# Nanobody substitutions against a DUF493 domain-containing protein

The target was a DUF493 domain-containing protein from a Bdellovibrionales bacterium.

Target sequence: MSEEDSANIERLKALLESNHDFPTKYMFKFIVPQTKEREVKNIFPYENVRMNFSKRGKYISITVELLMESSEAVLEVYKAAQSIEGLIAL

Starting nanobody, numbered sequentially along the chain: QVQLAESGGGLVQPGGSLRLSCSASGGFDDINLVGWYRQAPGKQRELVASIDTGILRRTNYADSVKGRFTISRDNVEKRVYLEMNNLKPEDTAVYYCNALKDLTEYWGQGTQVTVSS

Backbone model:
């Protein structure tokens, strides 16, 4: 994990802790290239994932709402997401 | 609909610098990803650099431009820039701004960059 990725995770931790009282329902929204569908689903292997496809099929959006026990649990999802090339977290 | 406009292309000697600029109708506030692509004659269009404004705030660069090119966003002027330093003849191409909004891609008309001694 790069220095840029680590700095972003620290920033996110502060934002999560200041804006949320855990446990809480948390919504993850990702946009990925269509070739990365399986990798994103592997982050949420047992969850219902809402997916939308672009007109030309190049991109998909993924929405998952989960009860998250802590800011650390949310950060683990974002750490896994950072490994997926082309992923945008909304 | 998003309309993208590029500027800043031109002719430059090897080792020189240029700064490309991209503007979007309505600004970039609701755009998720902005990228610069380039296409040289006889080659496929390739990603040069991208910047997302989402939670992860990632920038991405083609290996061939790392350390020489920088993508950035100026929220005051509502522009995305590509600063190109130490330009090489291999960087000669038409450069396109690309934006992703609501799963739809938008493209500018392109600006020519020519690096020649």
């Amino acid at each position: 994990m790069s220095e840029e990725d680590s700095a972003n995770i620290e920033r996110l931790k502060a934002l999560l802790e200041s804006n949320h009282d855990f446990p809480t329902k948390y919504m993850f929204k990702f946009i990925v290239p269509q070739t990365k569908e399986r990798e994103v689903k592997n982050i949420f292997p047992y969850e219902n994932v809402r997916m939308n496809f672009s007109k030309r099929g190049k991109y998909i959006s993924i929405t998952v709402e989960l009860l998250m026990e802590s800011s650390e649990a949310v950060l683990e999802v974002y750490k896994a997401a950072q490994s997926i090339e082309g992923l945008i977290a909304l | 609909q998003v309309q993208l406009a590029e500027s800043g292309g031109g002719l430059v000697q090897p080792g020189g610098s240029l700064r490309l600029s991209c503007s979007a109708s309505g600004g970039f506030d609701d755009i998720n990803l902005v990228g610069w692509y380039r296409q040289a004659p006889g080659k496929q269009r390739e990603l040069v650099a991208s910047i997302d404004t989402g939670i992860l705030r990632r920038t991405n660069y083609a290996d061939s431009v790392k350390g020489r090119f920088t993508i950035s966003r100026d929220n005051v002027e509502k522009r995305v820039y590509l600063e190109m330093n130490n330009l090489k003849p291999e960087d000669t191409a038409v450069y396109y701004c690309n934006a992703l909004k609501d799963l739809t891609e938008y493209w500018g008309q392109g600006t020519q960059v020519t690096v020649s001694s």

All structures and outcomes here were predicted by computation, and none was measured.

## Leu56 to Phe

The first candidate changed leucine 56 to phenylalanine in the nanobody's CDR2, and predicted binding held about level. The ring kept leucine's contacts with target Tyr78, Gln82 and Ala89 and reached Ala81 and Leu87, but binder Arg58 lost its hydrogen bond to the Leu87 backbone. Gain and loss may have cancelled, and the starting design remained the template.

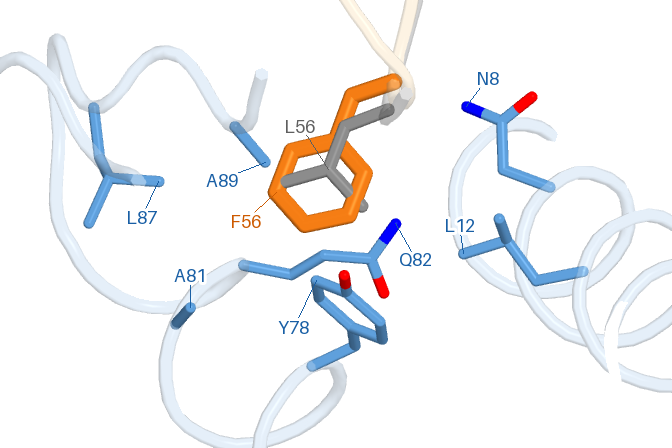
Leucine 56 to phenylalanine near target Tyr78, Gln82 and Ala89, with the old side chain gray, the new one orange and target residues blue. Here and below, any dashes link polar atoms that lie close in one sampled model; some don't hold up in repeat predictions, and the text doesn't count them.

## Ile55 to Leu, Thr104 to Glu

Taken together, isoleucine 55 to leucine and threonine 104 to glutamate appeared to favor predicted binding. In CDR2, Leu55 sat against target Leu12, Tyr78, Ala89 and Leu90 as isoleucine had, preserving the backbone hydrogen bonds with Arg11 and Ala89. In CDR3, where threonine had no stable partner, Glu104 hydrogen-bonded to the target's Lys55 backbone and formed a salt bridge with its Arg56. An acid suits that basic loop, though neither substitution was tested alone. This candidate became the template.

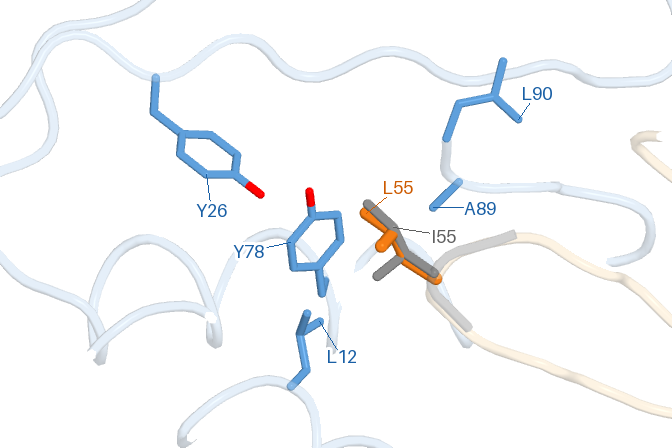
Isoleucine 55 to leucine among target Leu12, Tyr78, Ala89 and Leu90.

## Leu103 to His

With leucine 103 to histidine, predicted affinity fell below the template's. Leucine had lain across the target's strands, touching Ile31, Asn52, Phe53, Ser54 and Ser61. Histidine kept those contacts, reached Tyr59 and hydrogen-bonded to the Phe53 backbone. Burying a polar ring there probably cost more than the bond repaid, and leucine stayed.

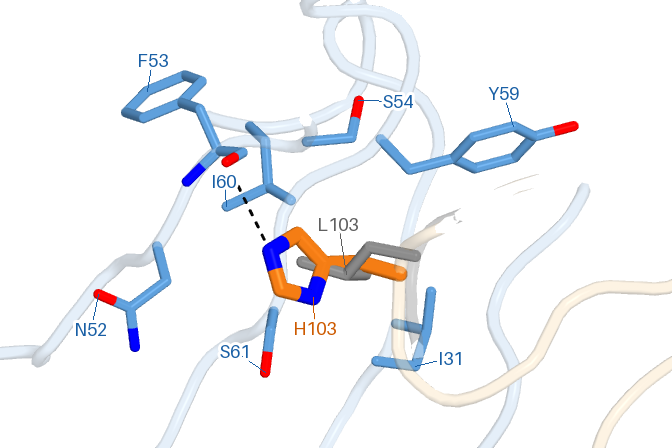
Leucine 103 to histidine against target Ile31, Phe53 and Tyr59.

## Gly54 to Asp

Once glycine 54 to aspartate was present, the modelled hold on the target loosened sharply. Glycine had only grazed target Ala89. Aspartate pressed against Ile88 and Leu90, while binder Asp52 lost touch with Ile88. A carboxylate is a poor neighbor for these hydrophobic residues, and CDR2 may also have needed glycine's flexibility. The substitution was dropped.

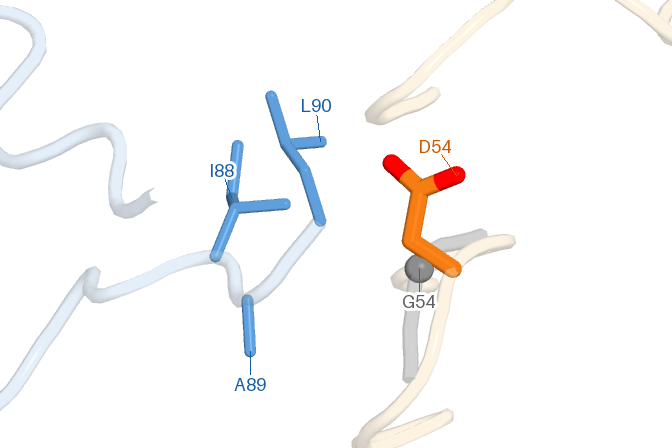
Glycine 54 to aspartate beside target Ile88, Ala89 and Leu90.

## Glu105 to Trp

The next substitution was glutamate 105 to tryptophan, and predicted binding worsened. Glutamate had rested against target Lys58 and Tyr59, forming a salt bridge with the lysine. Tryptophan kept only Tyr59, and binder Glu104 lost its hydrogen bond to the target's Lys55 backbone. Aromatic bulk apparently could not replace the charge pair, so the template stood.

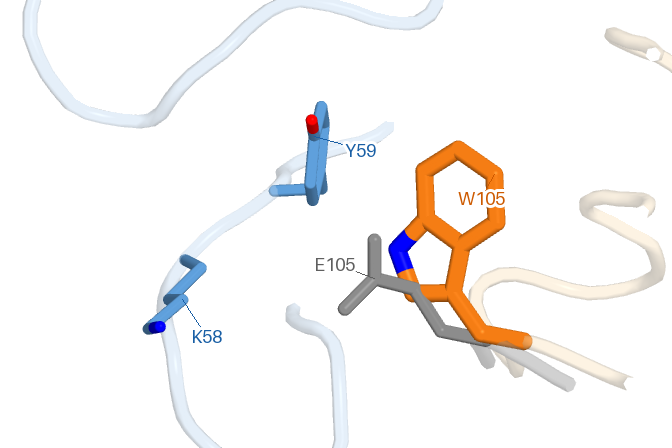
Glutamate 105 to tryptophan by target Lys58 and Tyr59.

## Arg57 to His, Arg58 to Lys

As a pair, arginine 57 to histidine and arginine 58 to lysine appeared to disfavor modelled binding. Histidine removed a like-charge encounter with target Arg11 but made only glancing contacts. Arg58 had hydrogen-bonded to the backbone of target Gln82, Ile84 and Leu87, whereas lysine held only Gln82. Losing the guanidinium's spread of donors may have outweighed any relief of repulsion. Neither was kept.

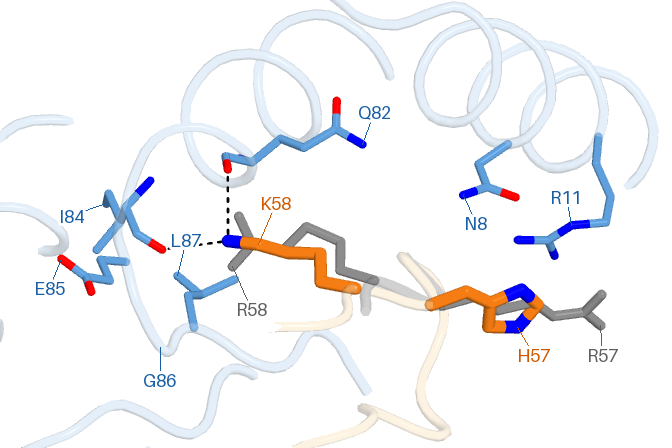
Arginine 57 to histidine and arginine 58 to lysine near target Arg11, Gln82, Ile84 and Leu87.

## Leu55 to Ala, Arg57 to Lys

For leucine 55 to alanine with arginine 57 to lysine, predicted affinity was greatly diminished. Alanine preserved the backbone hydrogen bonds but no longer reached target Leu12, Tyr78 or Leu90. Lysine still lay against target Arg11, as arginine had. The emptied hydrophobic site seemed the likelier cause, although the pairing left that unproven. The template was unchanged.

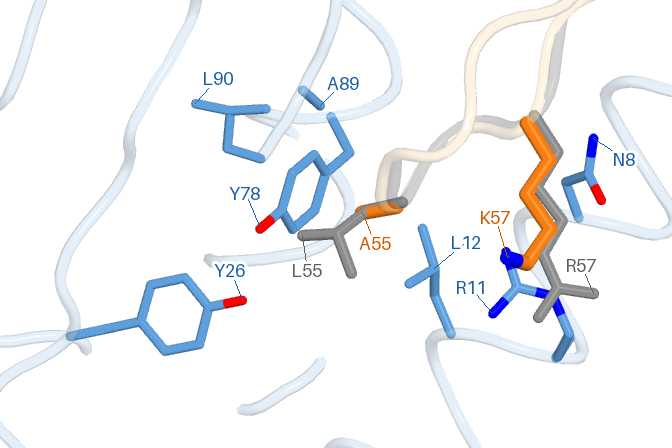
Leucine 55 to alanine and arginine 57 to lysine near target Arg11, Leu12, Tyr78 and Leu90.

## Asn32 to Pro, Leu103 to Ile

With asparagine 32 to proline and leucine 103 to isoleucine in place, the predicted hold tightened. In CDR1, proline kept target Ile88 and Leu90 but gave up Ile31, while Ile103 touched the same residues as leucine. The contacts did little to explain the gain, though proline and a beta-branched side chain might each stiffen a loop. Both entered the template.

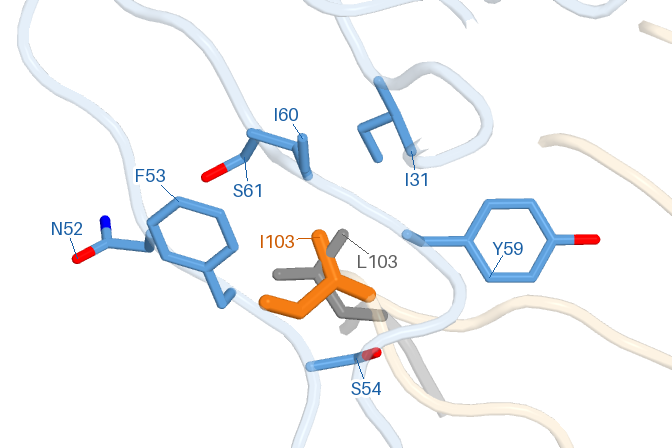
Leucine 103 to isoleucine over target Ile31, Asn52, Phe53 and Ser61.

## Arg57 to Thr

Then came arginine 57 to threonine, and predicted binding improved. Arginine had crowded the like-charged Arg11 on the target's first helix. Threonine avoided this, kept the backbone hydrogen bond to target Asn8 and added one from its hydroxyl. Binder Arg58 gained a salt bridge with target Asp5 while releasing the Ile84 and Leu87 backbone. A short, neutral, polar side chain seemed to suit this helix, and the candidate became the template.

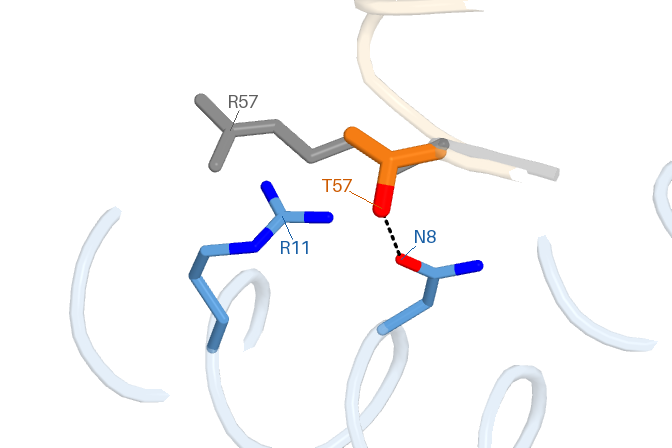
Arginine 57 to threonine beside target Asn8 and Arg11.

## Leu56 to Trp, Thr57 to Gln

Combined, leucine 56 to tryptophan and threonine 57 to glutamine appeared strongly unfavorable for predicted binding. Tryptophan reached target Leu12 and Leu87 but lost Tyr78. Glutamine forfeited threonine's hydrogen bonds to target Asn8 and merely brushed Glu4, and binder Thr59 lost its backbone bond to Glu4. The larger pair may have pried CDR2 from the helix, and both were discarded.

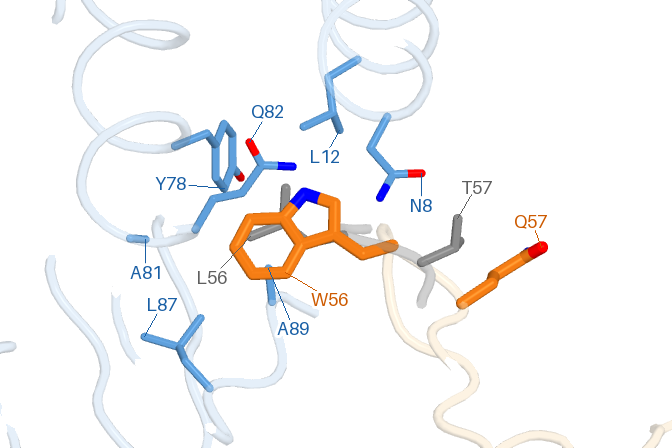
Leucine 56 to tryptophan and threonine 57 to glutamine near target Asn8, Leu12 and Tyr78.

## Leu100 to Ile, Ile103 to Leu

Under leucine 100 to isoleucine and isoleucine 103 to leucine, computed affinity dropped far below the template's. Position 100 still touched target Tyr59, and position 103 kept its partners and added Ile60. Elsewhere, binder Arg58 lost its salt bridge to target Asp5. Such modest contact changes did not readily explain so large a fall, especially as leucine had served at 103 before. The template stayed.

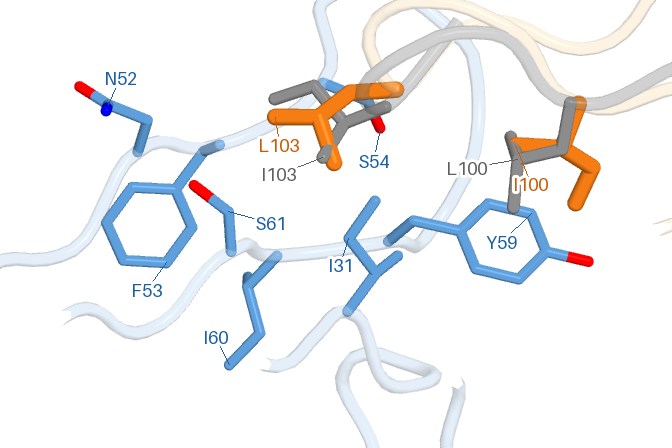
Leucine 100 to isoleucine and isoleucine 103 to leucine near target Ile31, Phe53, Tyr59 and Ile60.

## Asp102 to Leu, Ile103 to Ser

Given aspartate 102 to leucine and isoleucine 103 to serine, the expected hold loosened considerably. Aspartate had scarcely met target Ile31, and leucine found no lasting partner. Of isoleucine's contacts across the target strands, serine retained only Ser54. That lost packing was the probable cause, and neither substitution went forward.

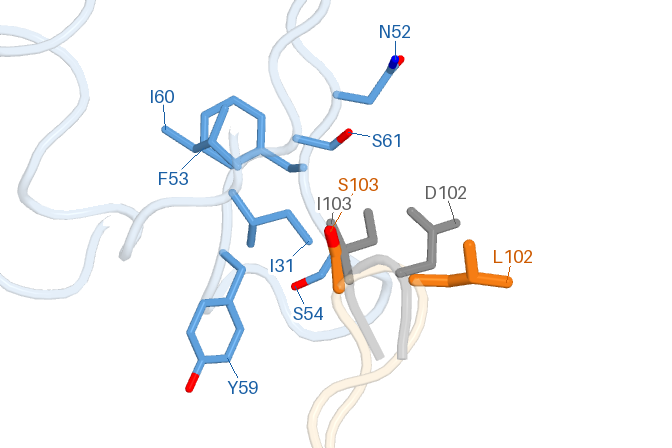
Aspartate 102 to leucine and isoleucine 103 to serine near target Ile31, Phe53 and Ser54.

## Thr59 to Val

Threonine 59 to valine followed, and predicted binding was about the same. This CDR2 residue hydrogen-bonded to target Glu4 through its backbone, which the similarly shaped valine did too. The hydroxyl therefore seemed dispensable, but with no clear gain the template kept threonine.

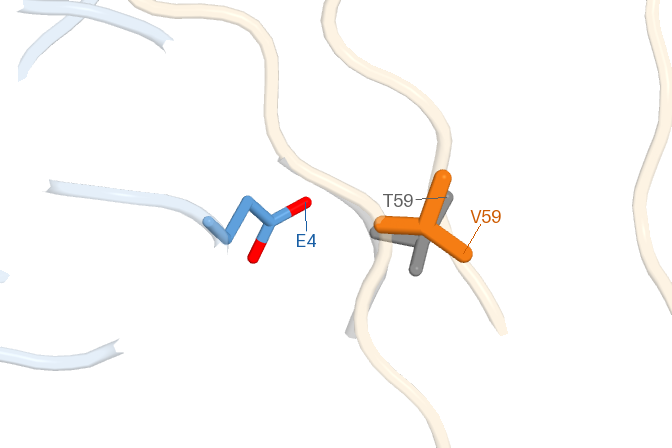
Threonine 59 to valine next to target Glu4.

## Thr59 to His, Glu105 to Leu

Together, threonine 59 to histidine and glutamate 105 to leucine appeared to weaken predicted binding. Histidine added a side-chain hydrogen bond to target Glu4, though binder Thr57 lost its own to Asn8. Leucine still touched target Tyr59 but gave up glutamate's hydrogen bond to it and the Lys58 salt bridge. As with tryptophan, the missing acid was a plausible cause. The pair was set aside.

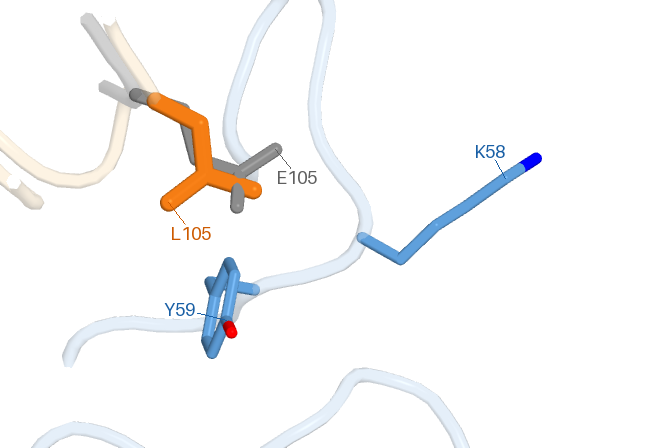
Glutamate 105 to leucine beside target Lys58 and Tyr59.

## Leu56 to Glu, Thr57 to Asp

For leucine 56 to glutamate with threonine 57 to aspartate, predicted affinity was far lower. The candidate could not be placed reliably on the target, so its contacts were unknown. In the template's pose, one acid would replace leucine against target Tyr78, Ala81 and Ala89, and both would approach a helix bearing Glu4 and Asp5. Charge burial and repulsion were possible explanations, and the template was retained.

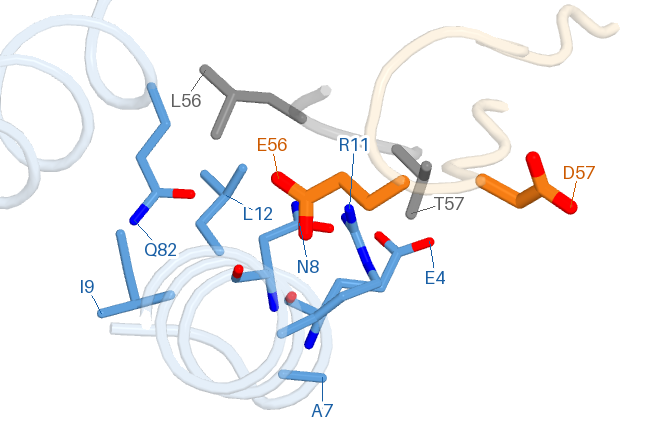
Leucine 56 to glutamate and threonine 57 to aspartate, laid onto the template's pose near target Glu4, Asn8, Arg11 and Gln82.

## Asp52 to Ser, Ile103 to Phe

With aspartate 52 to serine and isoleucine 103 to phenylalanine, the modelled hold slackened markedly. Serine almost lost aspartate's contact with target Ile88. Phenylalanine extended isoleucine's footprint to target Tyr59 and Ile60, but binder Leu56 came away from target Tyr78 and Ala81. Either substitution could have shifted the nanobody's seating, and neither was adopted.

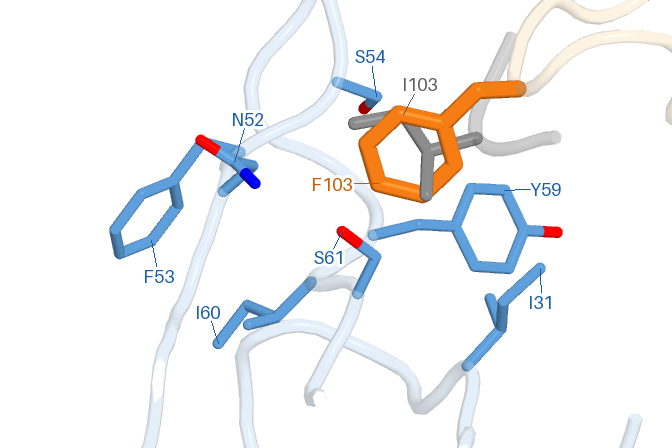
Isoleucine 103 to phenylalanine against target Ile31, Phe53, Tyr59 and Ile60.

## What the target wants from a binder

The best design carried asparagine 32 to proline, isoleucine 55 to leucine, arginine 57 to threonine, leucine 103 to isoleucine and threonine 104 to glutamate. It was predicted to bind far better than the starting nanobody, with a confidently modelled interface.

Final sequence: QVQLAESGGGLVQPGGSLRLSCSASGGFDDIPLVGWYRQAPGKQRELVASIDTGLLTRTNYADSVKGRFTISRDNVEKRVYLEMNNLKPEDTAVYYCNALKDIEEYWGQGTQVTVSS

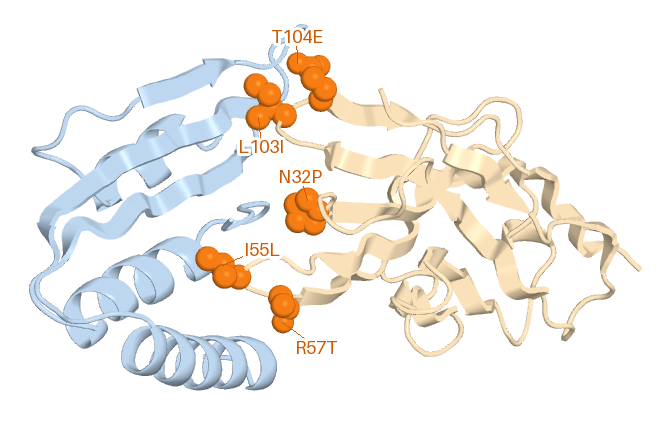
The final complex, with the target pale blue, the binder pale orange and side chains that differ from the start as orange spheres.

In CDR2, the predictions favored leucine at 55 against target Leu12, Tyr78 and Leu90, leucine or phenylalanine at 56, threonine at 57 for target Asn8, and arginine at 58 for Asp5 and the Gln82 backbone. Binder Pro32, Leu33 and Asp52 covered target Ile88, while position 59 accepted threonine or valine. In CDR3, they favored Leu100 against target Tyr59, a medium aliphatic side chain at 103, and glutamates at 104 and 105 facing the target's basic Lys55 to Lys58 loop.

They disfavored aspartate in place of Gly54, arginine at 57, histidine at 103 and loss of the acid at 105. With less certainty, since these came in pairs, they also argued against shrinking 55 or 103, phenylalanine at 103, and enlarging or acidifying 56 and 57 together.